The target was an N-acetyltransferase domain-containing protein from Cystobacterineae.

Target sequence: MRAGLPPMTAAQSLHPPSEPERLGRPGGEPAPWLPMDILCETPDSEVVGQVSVSPSGPGAILIQNLRVQEPHRGQGLGVWLVAEALRLGGRQGRGRAWLEADDNGSGRLLRWYRALGFRDIGQGAHGQPAMETSLARALPAVQRQLRARVTGLPPYTLRAVPAPGFTARSRAASIERAEGRR

Starting minibinder sequence: MYLISVTYTIKSEEDYEKLGDNSGEITLSKIVKTKEELEKVKKEWRELAKELGVDYEIDVIEL

Backbone model:
């Protein structure tokens, strides 16, 4: 280490390594995966939170059904679920996200999503506020919120699984049907 | 603290059975407190990929 400067390890740790964590050759191209459910699980595999992510037009994901069971709220799990949804969307080449916030009129859920980089874009099909973001705007905001809210939680794991009725084969069949549909 | 995510690439029906997911990608994410825990999770996830014969990609963000 240079004597006059602190070690730059923390700053270097904030940049993902470009290749060292892939110890073999890169695999084949990612399959176009969505829709998926992201589940927050305890070590006993109890599902205590969830969010759904699906493709929505060119370049976007739709985020739906975000829920954290009440005993587990206030620990940043909702922010973490959104973070994973955005990451999965980005892996599928989708750089934008939108949702309809079930705000009940209080404004609290809207403020929560705004802190994650979402902005209001009007009302959705069911009269709920619609909000959107881009990965470029949302990821730094989400990371900041994770730092602020995650407080040494029990060891939860997020697991993304195909949405009910969707598999690689089922998704291919659904794409074929969607292509024939109006 | 560290946020760590892995994506496993599933290419066959046998891979689906092994991972309990029948999509072409399976993802896991954890938040751990220490670098020791981070390296343990990385090792576990790499060993699982080798055991199952699937490709993987790990992402880490320091919180």
């Amino acid at each position: 280490m240079r004597a006059g400067l602190p070690p730059m390890t923390a700053a270097q740790s904030l940049h993902p390594p470009s290749e060292p964590e892939r110890l073999g050759r890169p695999g084949g191209e990612p399959a176009p995966w969505l829709p998926m459910d992201i589940l927050c699980e305890t070590p006993d595999s109890e599902v205590v939170g969830q969010v759904s992510v699906s493709p929505s037009g060119p370049g976007a994901i739709l985020i739906q059904n975000l829920r954290v069971q009440e005993p587990h709220r206030g620990q940043g799990l909702g922010v973490w679920l959104v973070a994973e949804a955005l990451r999965l969307g980005g892996r599928q080449g989708r750089g934008r996200a939108w949702l309809e916030a079930d705000d009940n009129g209080s404004g609290r859920l809207l403020r929560w999503y705004r802190a994650l980089g979402f902005r209001d874009i009007g009302q959705g099909a069911h009269g709920q506020p619609a909000m959107e973001t881009s990965l470029a705007r949302a990821l730094p905001a989400v990371q900041r919120q994770l730092r602020a809210r995650v407080t040494g939680l029990p060891p939860y794991t997020l697991r993304a699984v195909p949405a009910p009725g969707f598999t690689a084969r089922s998704r291919a069949a659904s794409i074929e049907r969607a292509e024939g549909r109006r | 603290m560290y946020l760590i995510s892995v994506t496993y690439t599933i290419k066959s029906e046998e891979d689906y059975e092994k991972l309990g997911d029948n999509s072409g990608e399976i993802t896991l994410s954890k938040i751990v407190k220490t670098k020791e825990e981070l390296e343990k999770v990385k090792k576990e996830w790499r060993e699982l990929a080798k055991e199952l014969g699937v490709d993987y990609e790990i992402d880490v963000i320091e919180l």

None of these binders was made or assayed; all structures and effects on binding are predictions.

## Variant 1: K30Y, D55H, D59S

The starting design served as the first reference, the best design so far. Its K30, in strand 2, rested against target T157, loop residue D55 grazed target R25 and P26, and D59, in strand 3, formed a salt bridge with target R87.

Predicted affinity decreased. In a shifted pose, Y30 met target L5, H55 brushed target E19, and S59 made only a hydrogen bond to R87. Losing the charge pair was a plausible cost, although the substitutions were not tested separately.

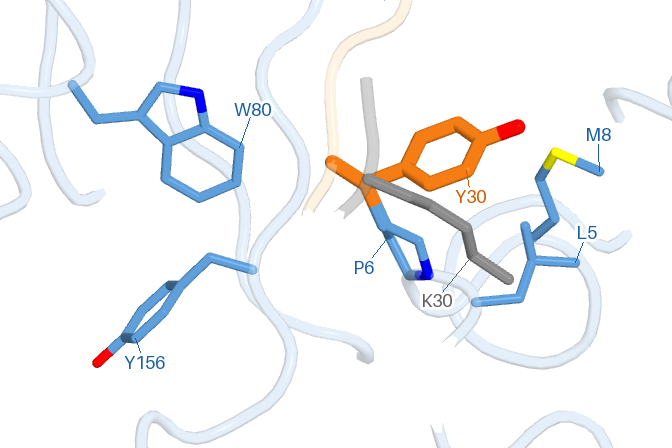
K30Y near target L5, W80 and Y156, with the old binder laid onto the new pose (old side chain gray, new orange, target residues blue). Dashes in these pictures mark polar contacts in a single prediction; the discussion ignores those that don't recur across predictions.

## Variant 2: D55K, L63E

Binder D55 lay at the fringe of target R25 and P26, while the terminal L63 made a hydrophobic contact with target L146.

The pair lowered predicted affinity. K55 found no lasting partner, and E63 gained a hydrogen bond to target Q143 and a salt bridge with target R147. However, the binder shifted, its S29 left target W80, and its T7 lost a hydrogen bond to target R91. The new polar contacts apparently did not repay these losses.

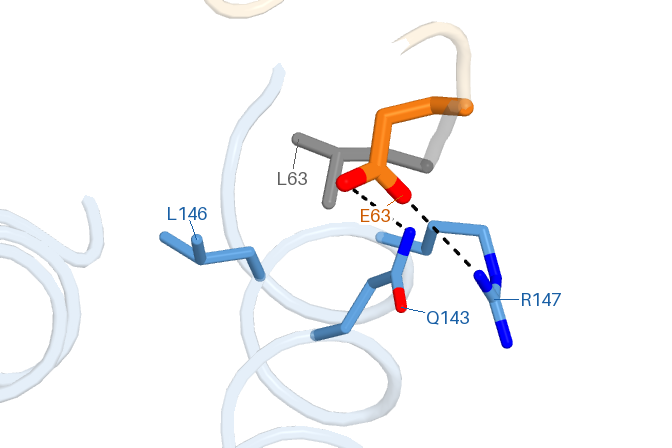
L63E beside target Q143, L146 and R147.

## Variant 3: S23A, I26L

Neither S23, in a binder loop, nor I26, in strand 2, had a persistent contact with the target.

Predicted affinity increased, and this variant became the reference. L26 packed against target W33 and M36, while A23 lightly touched target P162 and A168. Leucine branches farther from the backbone than isoleucine, which may have helped it reach this nonpolar patch, but A23 could also have contributed. The gain came despite the loss of a salt bridge between binder E57 and target R22.

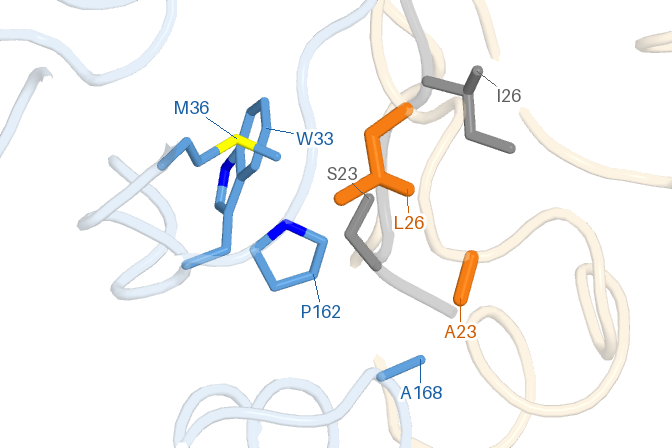
I26L and S23A with target W33, M36, P162 and A168.

## Variant 4: E14Q

E14 sat in helix 1 of the binder without a regular partner on the target.

The substitution left predicted affinity essentially unchanged and was not kept. The pose shifted, but Q14 only skimmed target E176. The charge at so peripheral a position probably mattered little.

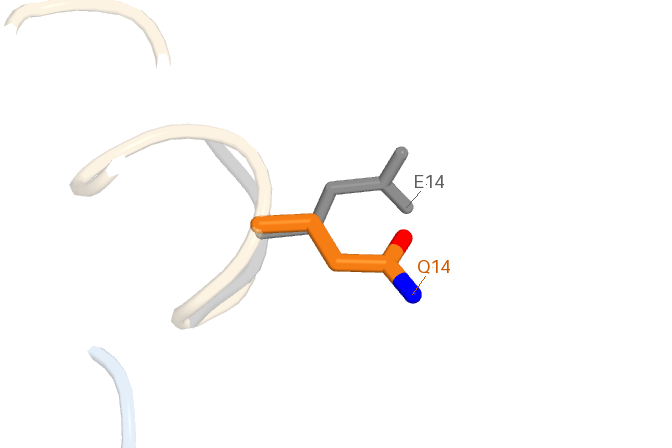
E14Q, with no target residue near enough to be drawn.

## Variant 5: T9Y, K11Q, D59W

Binder loop residues T9 and K11 made only glancing contacts, the first with target R25 and the second with target I175, E176, E179 and R182. D59 supplied the salt bridge to target R87.

A large decrease in predicted affinity followed. The binder could not be placed reliably, so its new contacts were unknown. Tryptophan is bulky and cannot replace a carboxylate in a salt bridge, which offered one explanation without excluding effects of the loop substitutions.

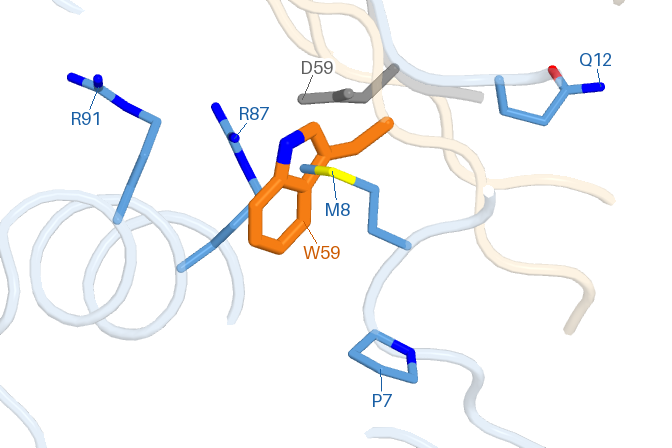
D59W among target P7, M8, Q12, R87 and R91.

## Variant 6: V6D, T7D, S29W

In binder strand 1, both T7 and the backbone of V6 hydrogen-bonded to target R87, and T7 leaned on target R91. S29, in strand 2, nestled against target W80 and L158, hydrogen-bonding to the former and pairing backbones with the latter.

Predicted affinity decreased sharply, and no dependable pose emerged. Adjacent aspartates may have destabilized strand 1, since aspartate suits β-strands poorly, and tryptophan may have been too large for the space serine had occupied.

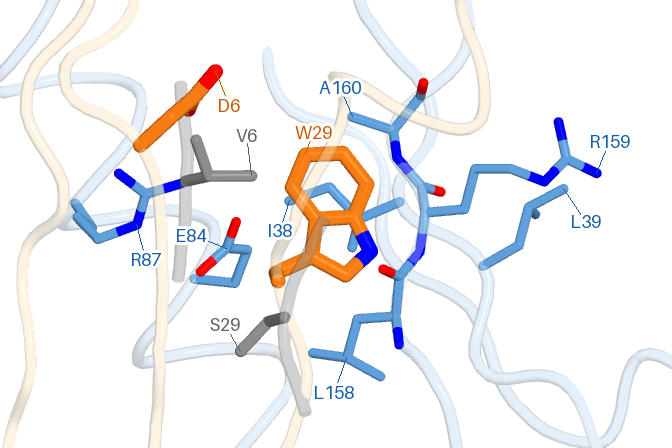
S29W and V6D laid onto the earlier pose, near target I38, E84, R87 and L158.

## Variant 7: T7K

Here binder T7, with its hydrogen bond to target R87 and its packing against target R91, was replaced alone.

The result was a decrease in predicted affinity. K7 still lay against R91 but no longer bonded to R87, and binder S5 lost a hydrogen bond to target E84 as the pose moved. A long, positive side chain was probably ill suited to a site beside two arginines.

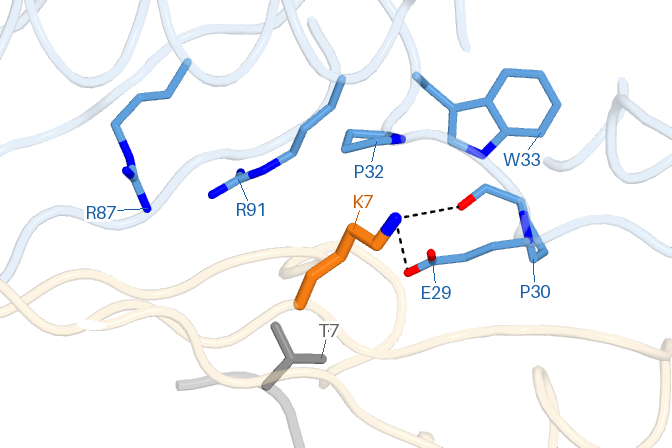
T7K near target P32, W33, R87 and R91.

## Variant 8: K11E, E13D, S29F

Binder K11 grazed the target's C-terminal stretch, and E13, in helix 1, rested on target R169 and A172. S29 sat against target W80 and L158.

Together, the substitutions decreased predicted affinity. The binder adopted a different pose, in which neither E11 nor D13 held a contact. F29 kept the backbone bond to L158 and packed against target E84, L88, L158 and A160, but no longer against W80. As with tryptophan, a large ring at this position may have been incompatible with the original fit.

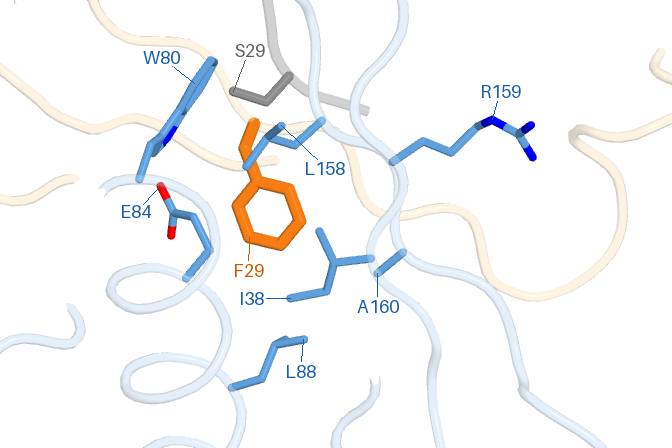
S29F with target W80, E84, L88, L158 and A160.

## Variant 9: L26I, L63D

Binder L26 lay on target W33 and M36, and in this reference the terminal L63 lay against target R147.

Predicted affinity decreased greatly, and the model gave no trustworthy placement. Restoring isoleucine presumably gave up the nonpolar contact. Yet the starting design had formed a modelled interface with I26, suggesting that the charged residue at position 63, or the combination, added to the damage.

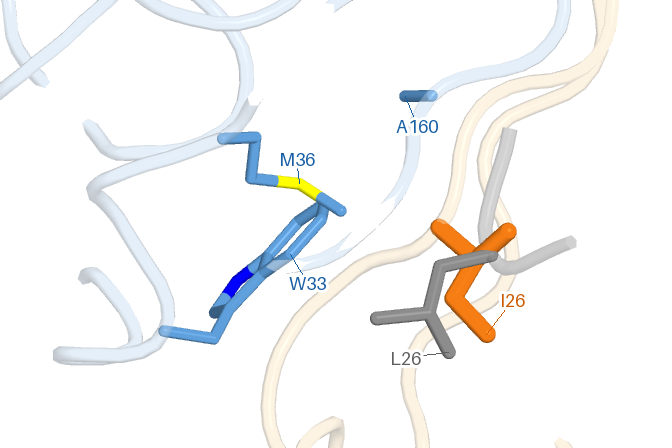
L26I laid onto the earlier pose, beside target W33, M36 and A160.

## Variant 10: G24A

G24, in the binder loop before strand 2, lightly touched the target strand from R159 to P162.

There was no appreciable change in predicted affinity, and glycine was retained. A24 made the same faint contacts in a shifted pose. The loop seemed to have room for a methyl group but nothing to gain from it.

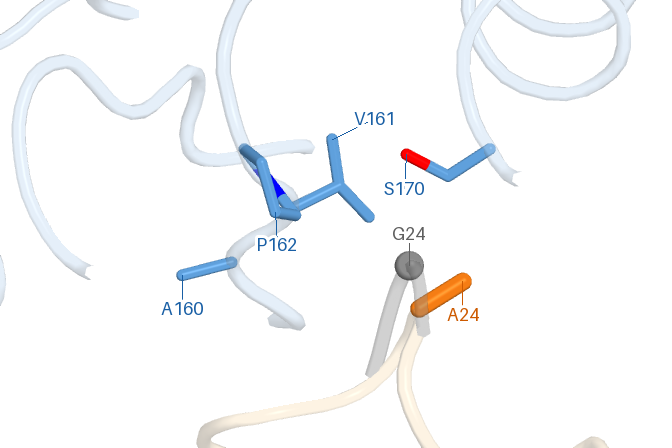
G24A near target A160, V161, P162 and S170.

## Variant 11: L3P, T27D, E57Y

These substitutions involved all three binder strands. L3 brushed target W80 and L146, T27 packed against target A160 and paired with its backbone, and E57 formed a salt bridge with target R91.

The variant showed a steep decrease in predicted affinity, with no pose certain enough to interpret. Any of the three could have been responsible: proline removes a backbone hydrogen-bond donor, aspartate could weaken the pairing strand, and tyrosine lacks the charge that complemented R91.

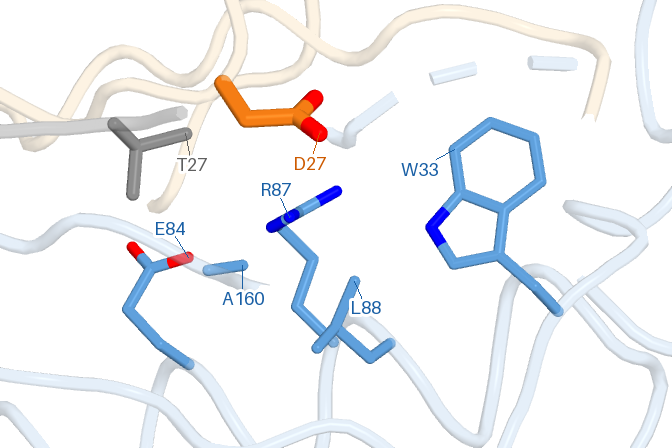
T27D among target W33, E84, R87, L88 and A160.

## Variant 12: I61T

I61, in binder strand 3, packed against Q143 on a target helix.

With threonine, predicted affinity increased, and the substitution was carried into a new reference. The pose shifted, leaving T61 only just in touch with Q143, so its contacts did not explain the gain. Threonine preserves the β-branching that favors a strand, and its smaller, more polar side chain may have suited the neighboring glutamine.

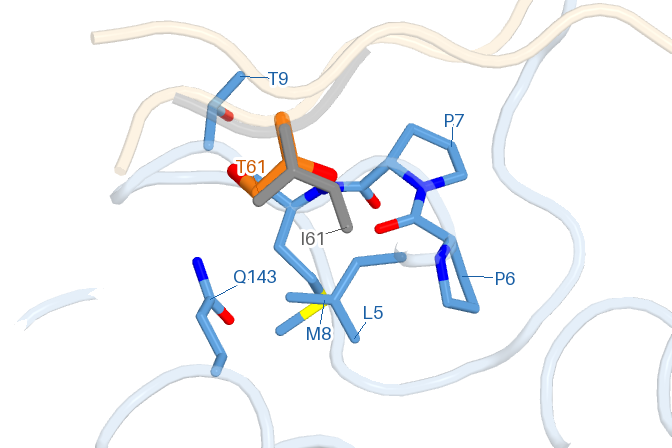
I61T near target M8, T9 and Q143, with the old binder laid onto the new pose.

## Variant 13: I10M, D59P, L63Q

Binder loop residue I10 skimmed target W33, D59 paired with target R87, and L63 rested on target L146.

The decrease in predicted affinity was large. M10 and P59 had no stable contacts, and Q63 merely grazed target Q143 and R147. Binder S5 lost its packing against R87, and binder T7 its hydrogen bonds to target R87 and R91, although strand 2 gained some packing. Proline removed the salt bridge and may also have distorted the sheet facing these arginines.

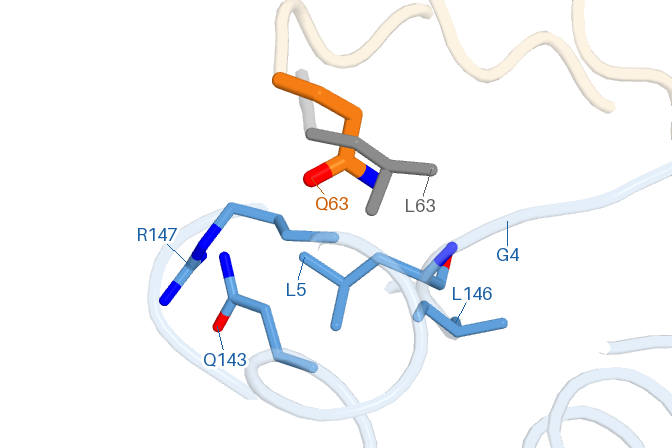
L63Q beside target Q143, L146 and R147.

## Variant 14: T7E

In the current reference, binder T7 hydrogen-bonded to both target R87 and R91 and packed against the latter.

Glutamate decreased predicted affinity. E7 formed a salt bridge with R91 and both packed against and hydrogen-bonded to target W33, but the bond to R87 disappeared. Because lysine had also lost that bond, a short side chain able to engage R87 seemed more important here than charge.

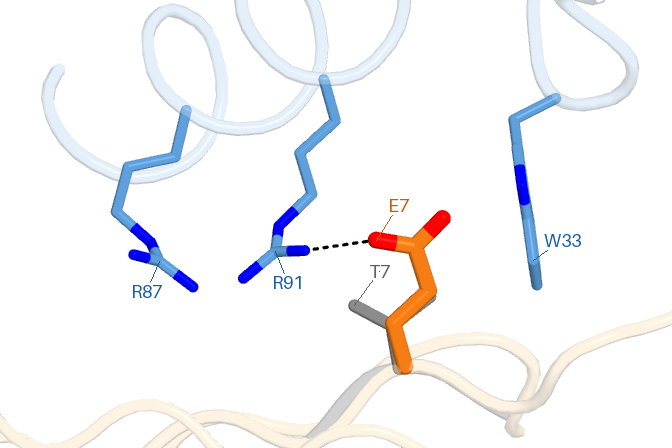
T7E with target W33, R87 and R91.

## Variant 15: E62Q

E62, at the end of binder strand 3, made marginal contact with target R147.

Predicted affinity stayed about level, so the reference stood. Q62 touched R147 just as lightly, suggesting that the charge had contributed little. Elsewhere, binder Y16 gained a hydrogen bond and packing with target R171, while binder G24 lost a backbone hydrogen bond to target R159.

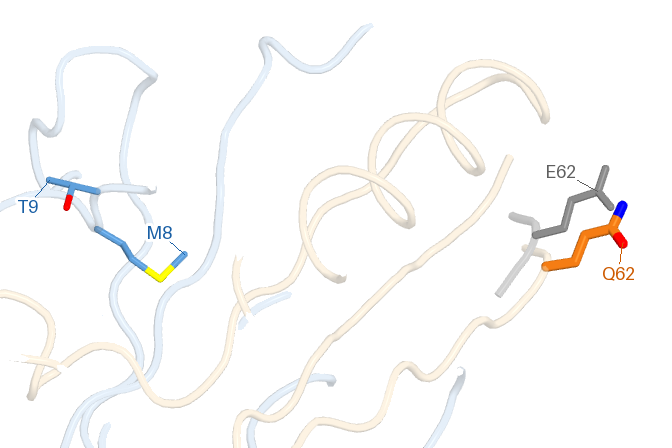
E62Q near target M8 and T9.

## Variant 16: Y16M, T27A, V60T

Y16, in binder helix 1, had no consistent contact in the reference. T27 packed against target L88 and A160 and paired with the A160 backbone, while V60, in strand 3, brushed target Q12.

This combination increased predicted affinity and became the reference. M16 packed against target F166, A27 kept the L88 contact and the backbone bond, and T60 had no regular partner. The backbone of binder V6 also gained a hydrogen bond to target R87. Flexible, nonpolar methionine suits an aromatic ring, and alanine may have fitted easily beside L88, but no single substitution could be credited.

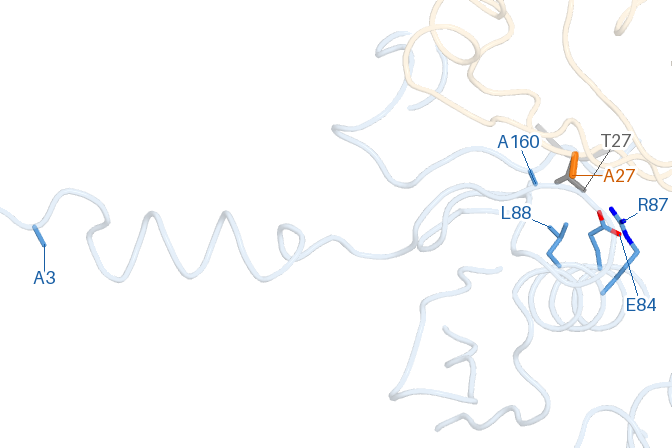
T27A beside target E84, R87, L88 and A160.

## The resulting design

Variant 16 was the best design overall. It carried Y16M, S23A, I26L, T27A, V60T and I61T, its interface was modelled with confidence, and its predicted affinity was far higher than that of the starting design.

Final sequence: MYLISVTYTIKSEEDMEKLGDNAGELALSKIVKTKEELEKVKKEWRELAKELGVDYEIDTTEL

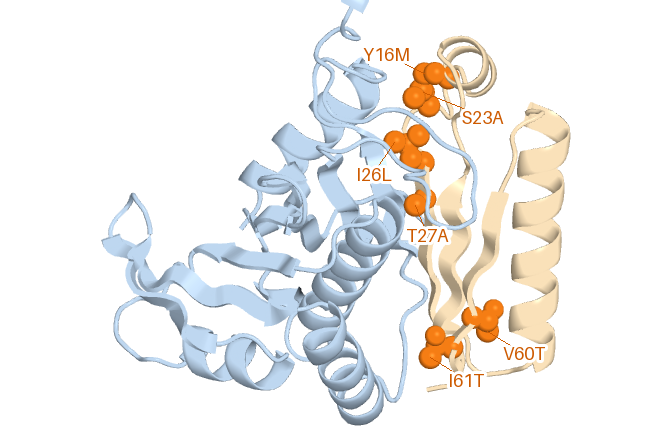
The final complex, with the target pale blue, the binder pale orange and side chains that differ from the start as orange spheres.

The predictions favored a binder whose strand 2 paired with the target backbone at L158 and A160. Along that strand they favored leucine at position 26 and small residues at 27 and 29, with alanine against target L88 and serine hydrogen-bonded to target W80. L26 had first met target W33 and M36, but in the final model it packed against target P162. Nonpolar contacts surrounded this pairing: binder L3 and I31 on target W80, M16 on target F166, and L63 on target L146.

Opposite target R87 and R91, the preferred binder residues were threonine at position 7 and the acidic E57 and D59. Threonine was also preferred to isoleucine at position 61, beside target Q143.

The predictions disfavored long side chains of either charge at binder position 7. Less directly, because the evidence came from combined substitutions, they argued against aromatic rings at 29, loss of aspartate at 59, polar residues at 63, and new prolines or aspartates within the strands. A new salt bridge did not raise predicted affinity when it came at the expense of existing hydrogen bonds to target W80 or R87.